# Fitting a minibinder to a PhnB-like domain

A surface of aromatic rings, prolines and methionines poses a problem of shape. These groups offer few hydrogen bonds, so a binder has to cover them closely without crowding them or burying its own charges. Here that surface belongs to a PhnB-like domain-containing protein from Actinomycetes, and the binder is a helical miniprotein of 85 residues. All structures and outcomes below are computed predictions, and none comes from an experiment.

Target sequence: MANLNPYLSFRDNAREAMEFYQSVLGGDLDINVFSEYPDMMQDPSEGDLLMHAQLTTPDGLVLMASDTPSSMPYVTPQGFSVSLSGTSAETTRAVWDGLSDGATVTIPLAVAPWGGLFGMLVDRFGVNWMLNGDPA

Starting binder: SNNSKEEERREFIRTVAEAGAKDELILPRFASVEVDLVREGKMSAELMREVLEEIYDELEKSGKMSPEELERVRRMFDAALEAVQ

Modelled complex:
């Protein structure tokens, strides 16, 4: 079976980010750190950085992430958004409230002309989100 | 009441226009959500046209957009509307 999901790159705080997303979206968070792969690790102090992480939500949505070792260049994510669409109004509001902690709100979540909930923000990790929830 | 819903709509339109005046990329992203909604049967093409025209009018009235920026927005909104025909 095929999957398509975001894979987010972080400088060194993917654990904090993914634990945050787990607290907002729910689900199972699976983590592998660089110390589990010593041949890939150039700096022993980076052993706790995330080589890979996957969050699987109760609805089966997937987010993946990793940290970027200090030996490699890193650019803050640009030019994309994570879009969550088709969630119930209750779920949309709950996810929005969670994501808003420390965020820069671009368009406050509100009832749109088509009856559903719409909002946009940049979360505290610099990830852009669009929420497009079903009407109440 | 209908007046309450009209005020909600005006506030929403104003909010999107204000965001778009600060970051023009908001506008194509917003229009793309409407394209998806129309294609999914969750929004009529007529309502989409009305919303985009109201946003354009707010941008024009704000005085925050150059004529070249407004023309670019007009073309992008027209392309989005064509995509749902």
């Amino acid at each position: 079976m095929a999957n398509l999901n975001p894979y987010l790159s972080f400088r060194d705080n993917a654990r904090e980010a993914m634990e945050f997303y787990q607290s907002v979206l729910g689900g199972d968070l699976d983590i592998n750190v660089f110390s589990e792969y010593p041949d890939m690790m150039q700096d022993p102090s980076e052993g706790d950085l995330l080589m890979h992480a996957q969050l699987t939500t109760p609805d089966g949505l997937v987010l993946m992430a990793s940290d970027t070792p200090s030996s490699m260049p890193y650019v803050t994510p640009q030019g994309f958004s994570v879009s969550l669409s088709g969630t119930s109004a209750e779920t949309t509001r709950a996810v929005w409230d969670g994501l808003s902690d420390g965020a820069t709100v671009t368009i406050p979540l509100a009832v749109a002309p088509w009856g559903g909930l719409f909002g946009m923000l940049v979360d505290r990790f610099g990830v852009n989100w669009m929420l497009n929830g079903d009407p109440a | 009441s209908n007046n309450s819903k009209e005020e909600e709509r005006r506030e929403f339109i104003r909010t999107v226009a204000e965001a778009g005046a600060k970051d023009e990329l908001i506008l194509p992203r917003f229009a793309s959500v409407e394209v998806d909604l129309v294609r999914e049967g969750k929004m009529s093409a007529e309502l989409m046209r009305e919303v985009l025209e109201e946003i354009y009018d707010e941008l024009e009235k704000s005085g925050k957009m150059s004529p070249e920026e407004l023309e670019r927005v007009r073309r992008m909104f027209d392309a989005a509307l064509e995509a749902v025909q």

Each design applies substitutions to the incumbent, the best binder up to that point.

## Design 1: I26Y

Binder I26, in helix 2, rests against target T106 and M120. What happens when I26Y puts an aromatic ring there?

Result: The modelled interaction gets weaker. Tyrosine keeps both partners and helix 1 gains contacts, so the contacts alone do not explain the loss.

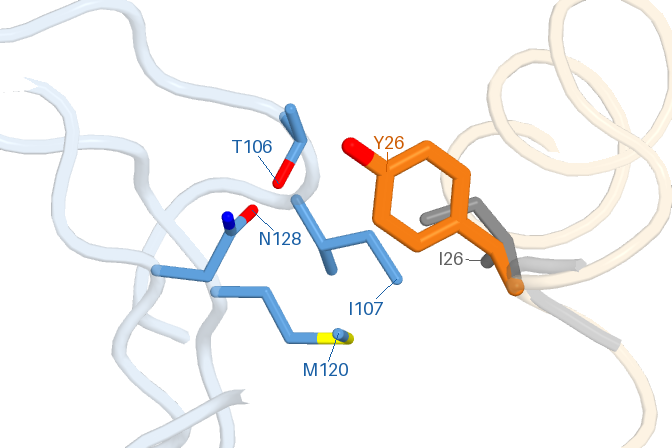
I26Y near target T106, I107 and M120, with the old side chain gray, the new one orange and target residues blue. Dashes in these pictures mark polar contacts in a single prediction; only those that persist from model to model count as bonds in the text.

## Design 2: L47I

In helix 3, binder L47 touches target P113 and W114. How does its isomer fare in L47I?

Result: The predicted interaction weakens. Isoleucine has no lasting contact with the target, perhaps because branching near the backbone puts its bulk in the wrong place.

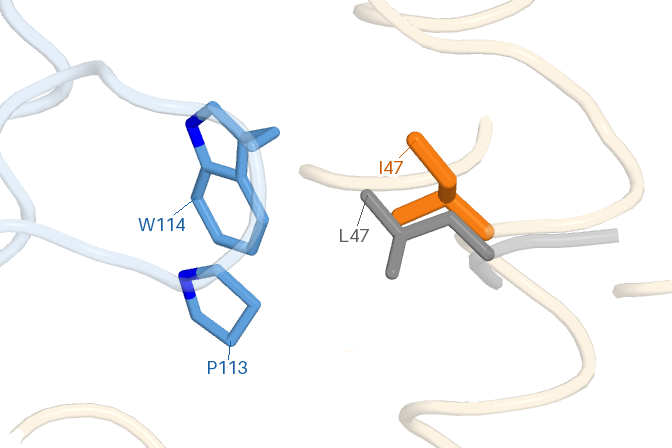
L47I beside target P113 and W114.

## Design 3: L47V

What if L47V shortens the same leucine that meets target P113 and W114?

Result: Modelled binding is weaker. Valine also loses both contacts, suggesting that leucine's reach matters in the starting binder.

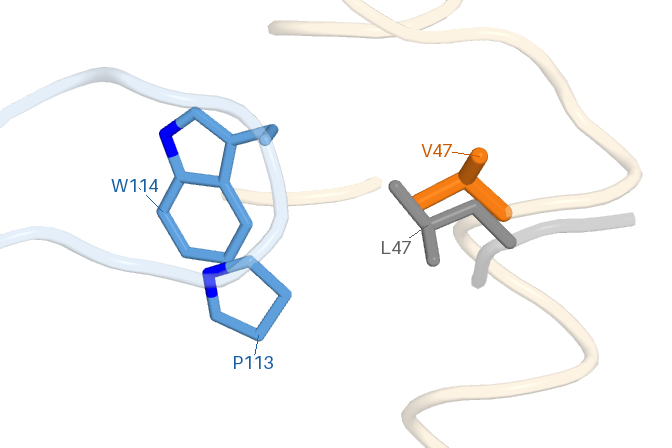
L47V beside target P113 and W114.

## Design 4: F30N and E34A

In helix 2, binder F30 lies against target W114 and F118, and binder E34 against W114. What do F30N and E34A do together?

Result: The modelled interaction becomes far weaker, and the binder cannot be placed reliably. Lost nonpolar cover over the target's rings is a plausible cause, though neither substitution is isolated.

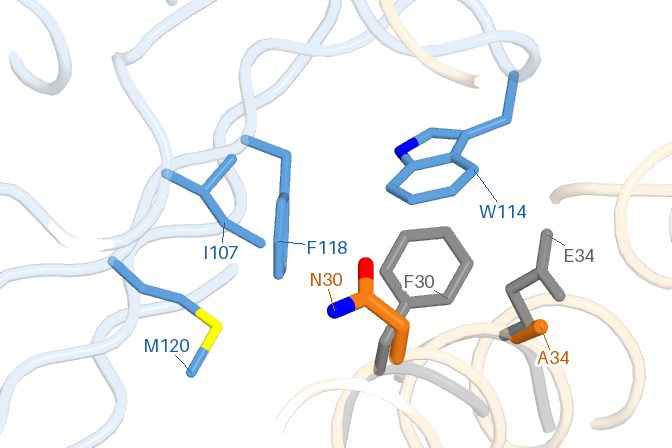
F30N and E34A with target I107, W114, F118 and M120.

## Design 5: F30V and L37A

Binder F30 meets target W114 and F118, while L37, further along helix 2, also meets W114. What comes of shrinking both with F30V and L37A?

Result: The modelled interaction gets stronger, and both substitutions pass into a new incumbent. V30 touches target F118 and A37 touches target W114, which binder F12 and V33 now reach too. Some contacts go, including a salt bridge from binder K42 to target D134. Smaller nonpolar side chains may let the helices settle around the tryptophan.

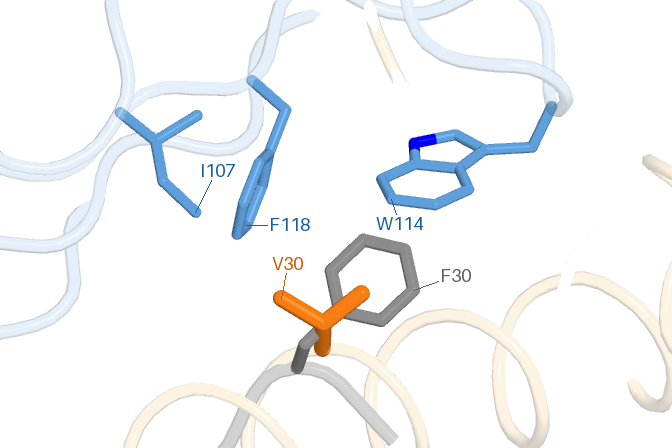
F30V with target I107, W114 and F118.

## Design 6: E8P and A37L

Binder E8, in helix 1, contacts target V111, and binder A37 contacts target W114. How does E8P fare alongside the reversal A37L?

Result: Predicted binding weakens. P8 only grazes target V111, while L37 still meets W114. Proline may disturb the helix, or leucine may crowd the tryptophan.

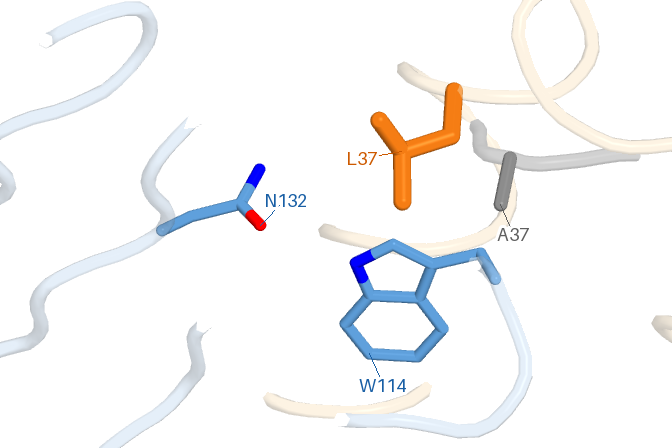
A37L near target W114 and N132.

## Design 7: V16F and V51L

Binder V16, in helix 1, just brushes target I107, and binder V51, in helix 3, sits against target P113. What follows when V16F and V51L enlarge both?

Result: The pair makes the modelled interaction much weaker. F16 reaches target I107 and F118, and L51 keeps P113, but binder V30 loses target F118 and binder V33 loses target M130. The added bulk may push helix 2 out of place.

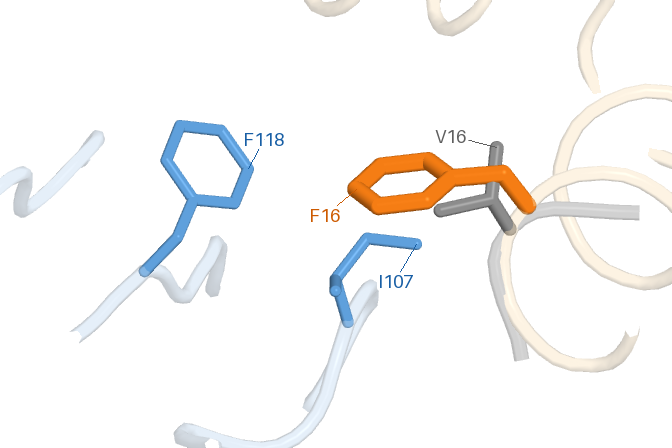
V16F with target I107 and F118.

## Design 8: V33A and A37L

From helix 2, binder V33 spans target W114, F118 and M130, with A37 a turn away against W114. What is the effect of shifting bulk along the helix through V33A and A37L?

Result: The computed interaction is weaker. A33 keeps only target M130, while L37 touches W114. The leucine may hold this part of the helix away from the rings.

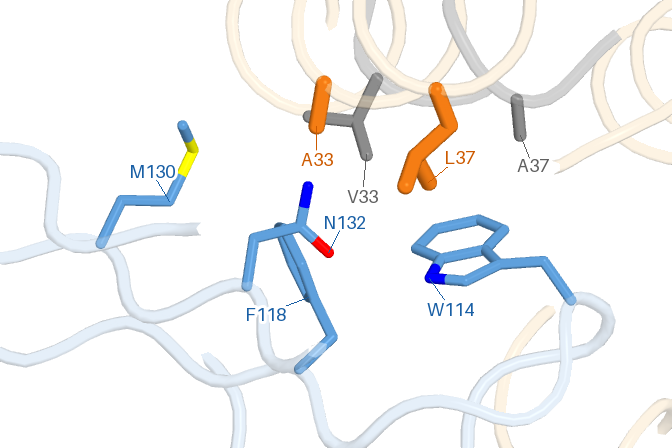
V33A and A37L with target W114, F118, M130 and N132.

## Design 9: P67D

Binder P67, in helix 4, has no persistent contact with the target. Does P67D make a difference?

Result: Modelled binding is essentially unchanged, and the incumbent stays. Aspartate likewise remains clear of the target, which probably explains the indifference.

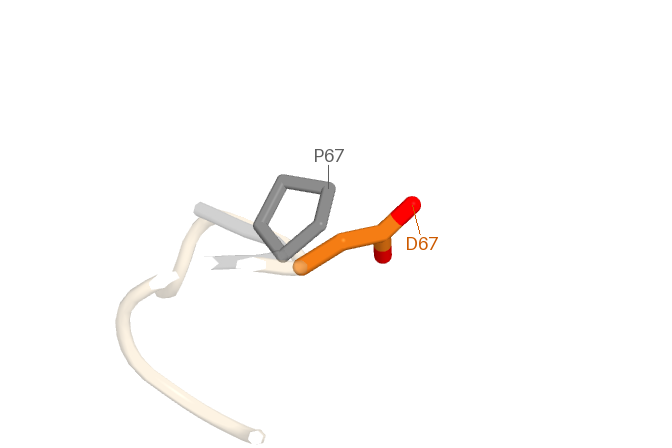
P67D, with no target residue close enough to draw.

## Design 10: V33A

What does V33A do alone, trimming the valine that touches target W114, F118 and M130?

Result: The modelled interaction holds about level, and the incumbent keeps valine. Alanine still reaches target W114 and F118. Design 8 differs from this one only by A37L, which points to leucine as the liability there.

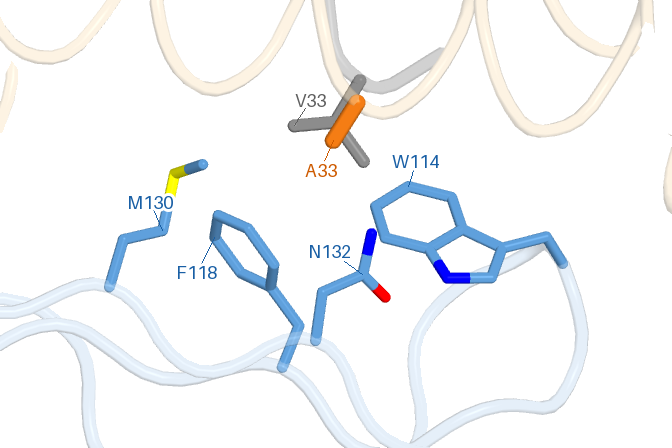
V33A with target W114, F118, M130 and N132.

## Design 11: F12Y and E34W

Binder F12, in helix 1, lies along target A112, P113 and W114, and binder E34 also borders W114. How do F12Y and E34W fare?

Result: Predicted binding is far weaker, with no dependable placement of the binder. A buried hydroxyl at position 12 or an oversized ring at 34 could be responsible.

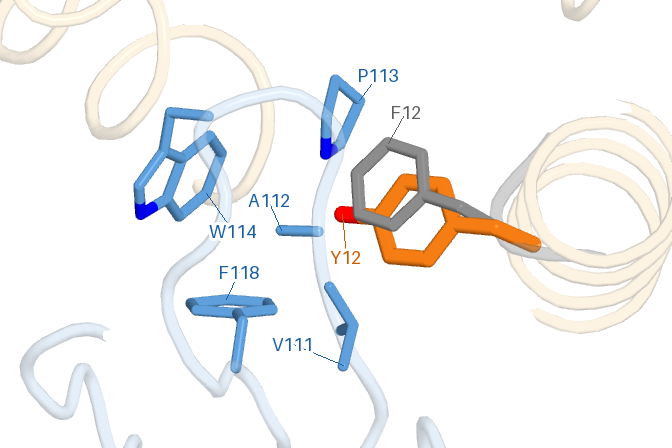
F12Y with target V111, A112, P113, W114 and F118.

## Design 12: R29E

Binder R29, in helix 2, makes only glancing contact with target G79, S81 and M120. What happens when R29E reverses its charge?

Result: The modelled interaction strengthens, and R29E joins F30V and L37A in the incumbent. E29 lies against target M130, and binder F12 regains target F118. No new salt bridge appears, so the shorter side chain may simply fit better, although broader electrostatics could contribute.

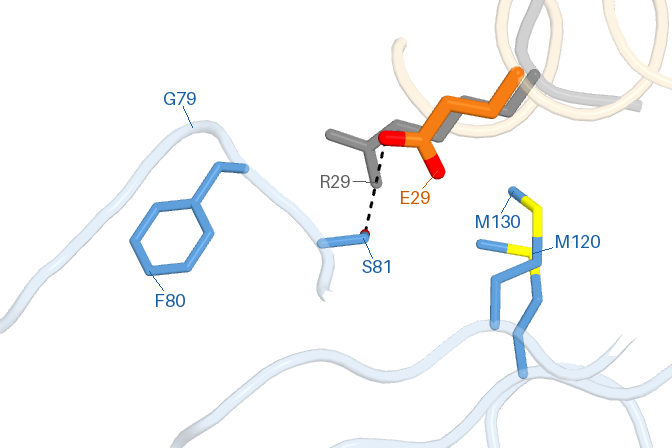
R29E near target G79, S81, M120 and M130.

## Design 13: V33S

Binder V33 still touches target W114, F118 and M130. How does a small polar side chain behave there in V33S?

Result: The interaction gets weaker in the model. Serine keeps only target W114, while binder E29 loses target M130 and binder I26 loses target T106. Since the previous incumbent tolerates alanine, the hydroxyl's nonpolar surroundings are a likelier problem than size.

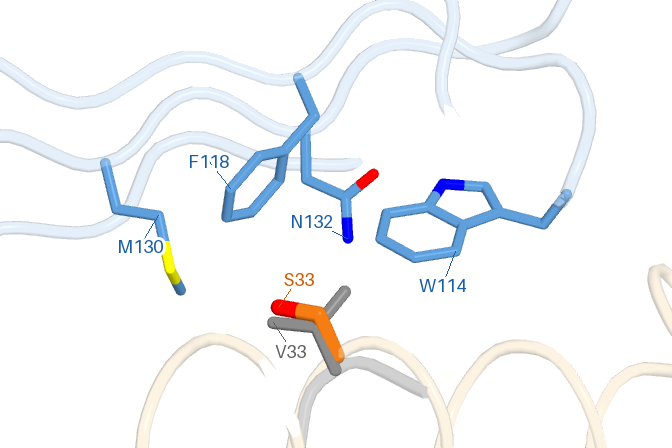
V33S with target W114, F118, M130 and N132.

## Design 14: M43K and L47M

Binder M43, in a loop, leans on target W114, while binder L47 now only skims target P113. What do M43K and L47M bring?

Result: Modelled binding weakens sharply. K43 scarcely reaches target P113 and W114, and M47 finds no stable contact. A charged lysine may cover tryptophan less well than methionine does, but the two effects cannot be separated.

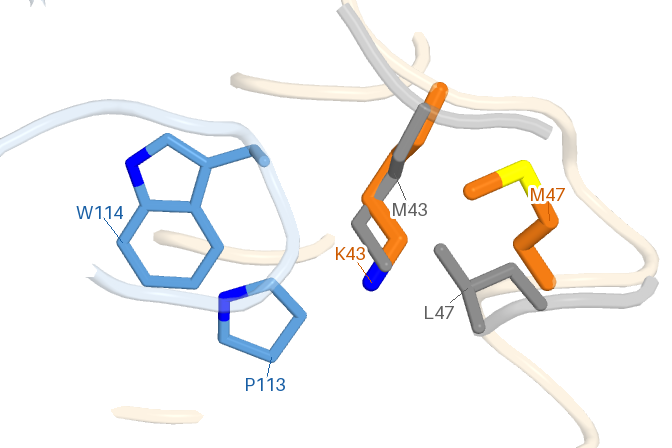
M43K and L47M beside target P113 and W114.

## Design 15: E34R and V51L

Binder E34 flanks target W114, and binder V51 meets target P113. What is the outcome of combining E34R with V51L?

Result: The predicted interaction becomes much weaker. R34 keeps target W114 and adds a hydrogen bond to target N132, and L51 touches both P113 and W114. However, binder V33 loses target W114 and binder E29 loses target M130. Both designs containing V51L fare badly, which suggests crowding, though it is never tested alone.

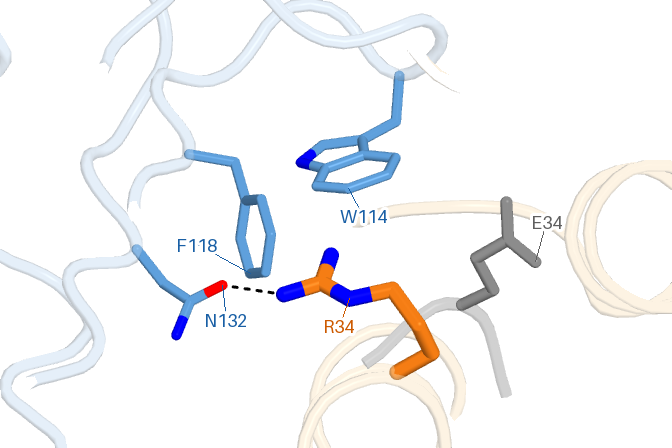
E34R with target W114, F118 and N132.

## Design 16: F12I and A37V

Binder F12 now contacts target A112, P113, W114 and F118, and binder A37 adjoins W114. What happens with F12I and A37V?

Result: The modelled interaction is far weaker. I12 retains only target A112, while V37 stays against W114. Losing the broad phenyl ring probably matters, and extra bulk at position 37 may add to the cost.

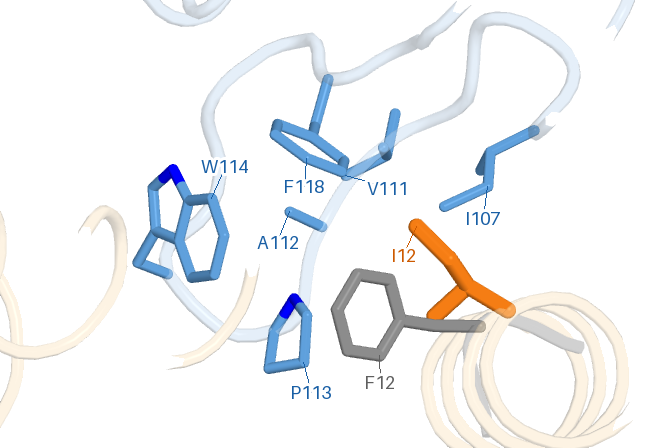
F12I with target A112, P113, W114 and F118.

## The final binder and what the target wants

The best binder overall is design 12, carrying R29E, F30V and L37A. Its modelled interaction is far stronger than the starting binder's, and its interface is predicted with confidence.

Final binder: SNNSKEEERREFIRTVAEAGAKDELILPEVASVEVDAVREGKMSAELMREVLEEIYDELEKSGKMSPEELERVRRMFDAALEAVQ

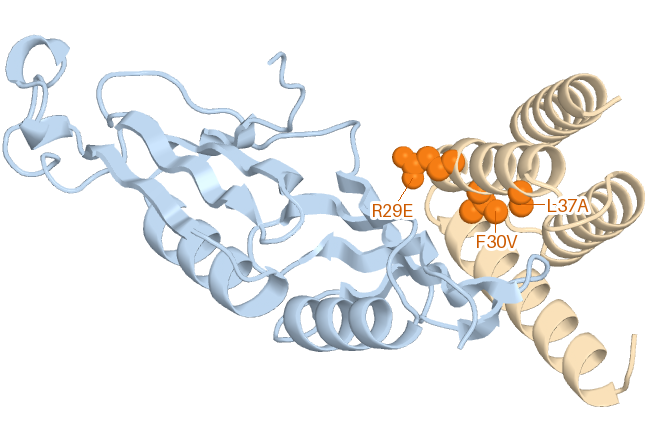
The final complex, with the target pale blue, the binder pale orange and the side chains changed by R29E, F30V and L37A as orange spheres.

The predictions favor a close, mostly nonpolar fit around target P113, W114 and F118. Binder F12 spans all three, M43 and E34 border W114, and V51 meets P113. Along helix 2, the preferred side chains are modest in size: isoleucine at 26, glutamate rather than arginine at 29, valine at 30 together with alanine at 37, and valine or alanine at 33. In helix 1, E8, T15 and A19 extend the interface to target V111, P108 and T106, respectively.

The predictions disfavor tyrosine at 26, serine at 33, leucine at 37 and, in the starting binder, isoleucine or valine at 47. With less certainty, since these substitutions come in pairs, they also argue against replacing F12, E34 or M43, enlarging V16 or V51, and placing proline at 8 or asparagine at 30. An added contact or hydrogen bond does not ensure stronger predicted binding, particularly when helix 2 loses contacts in exchange.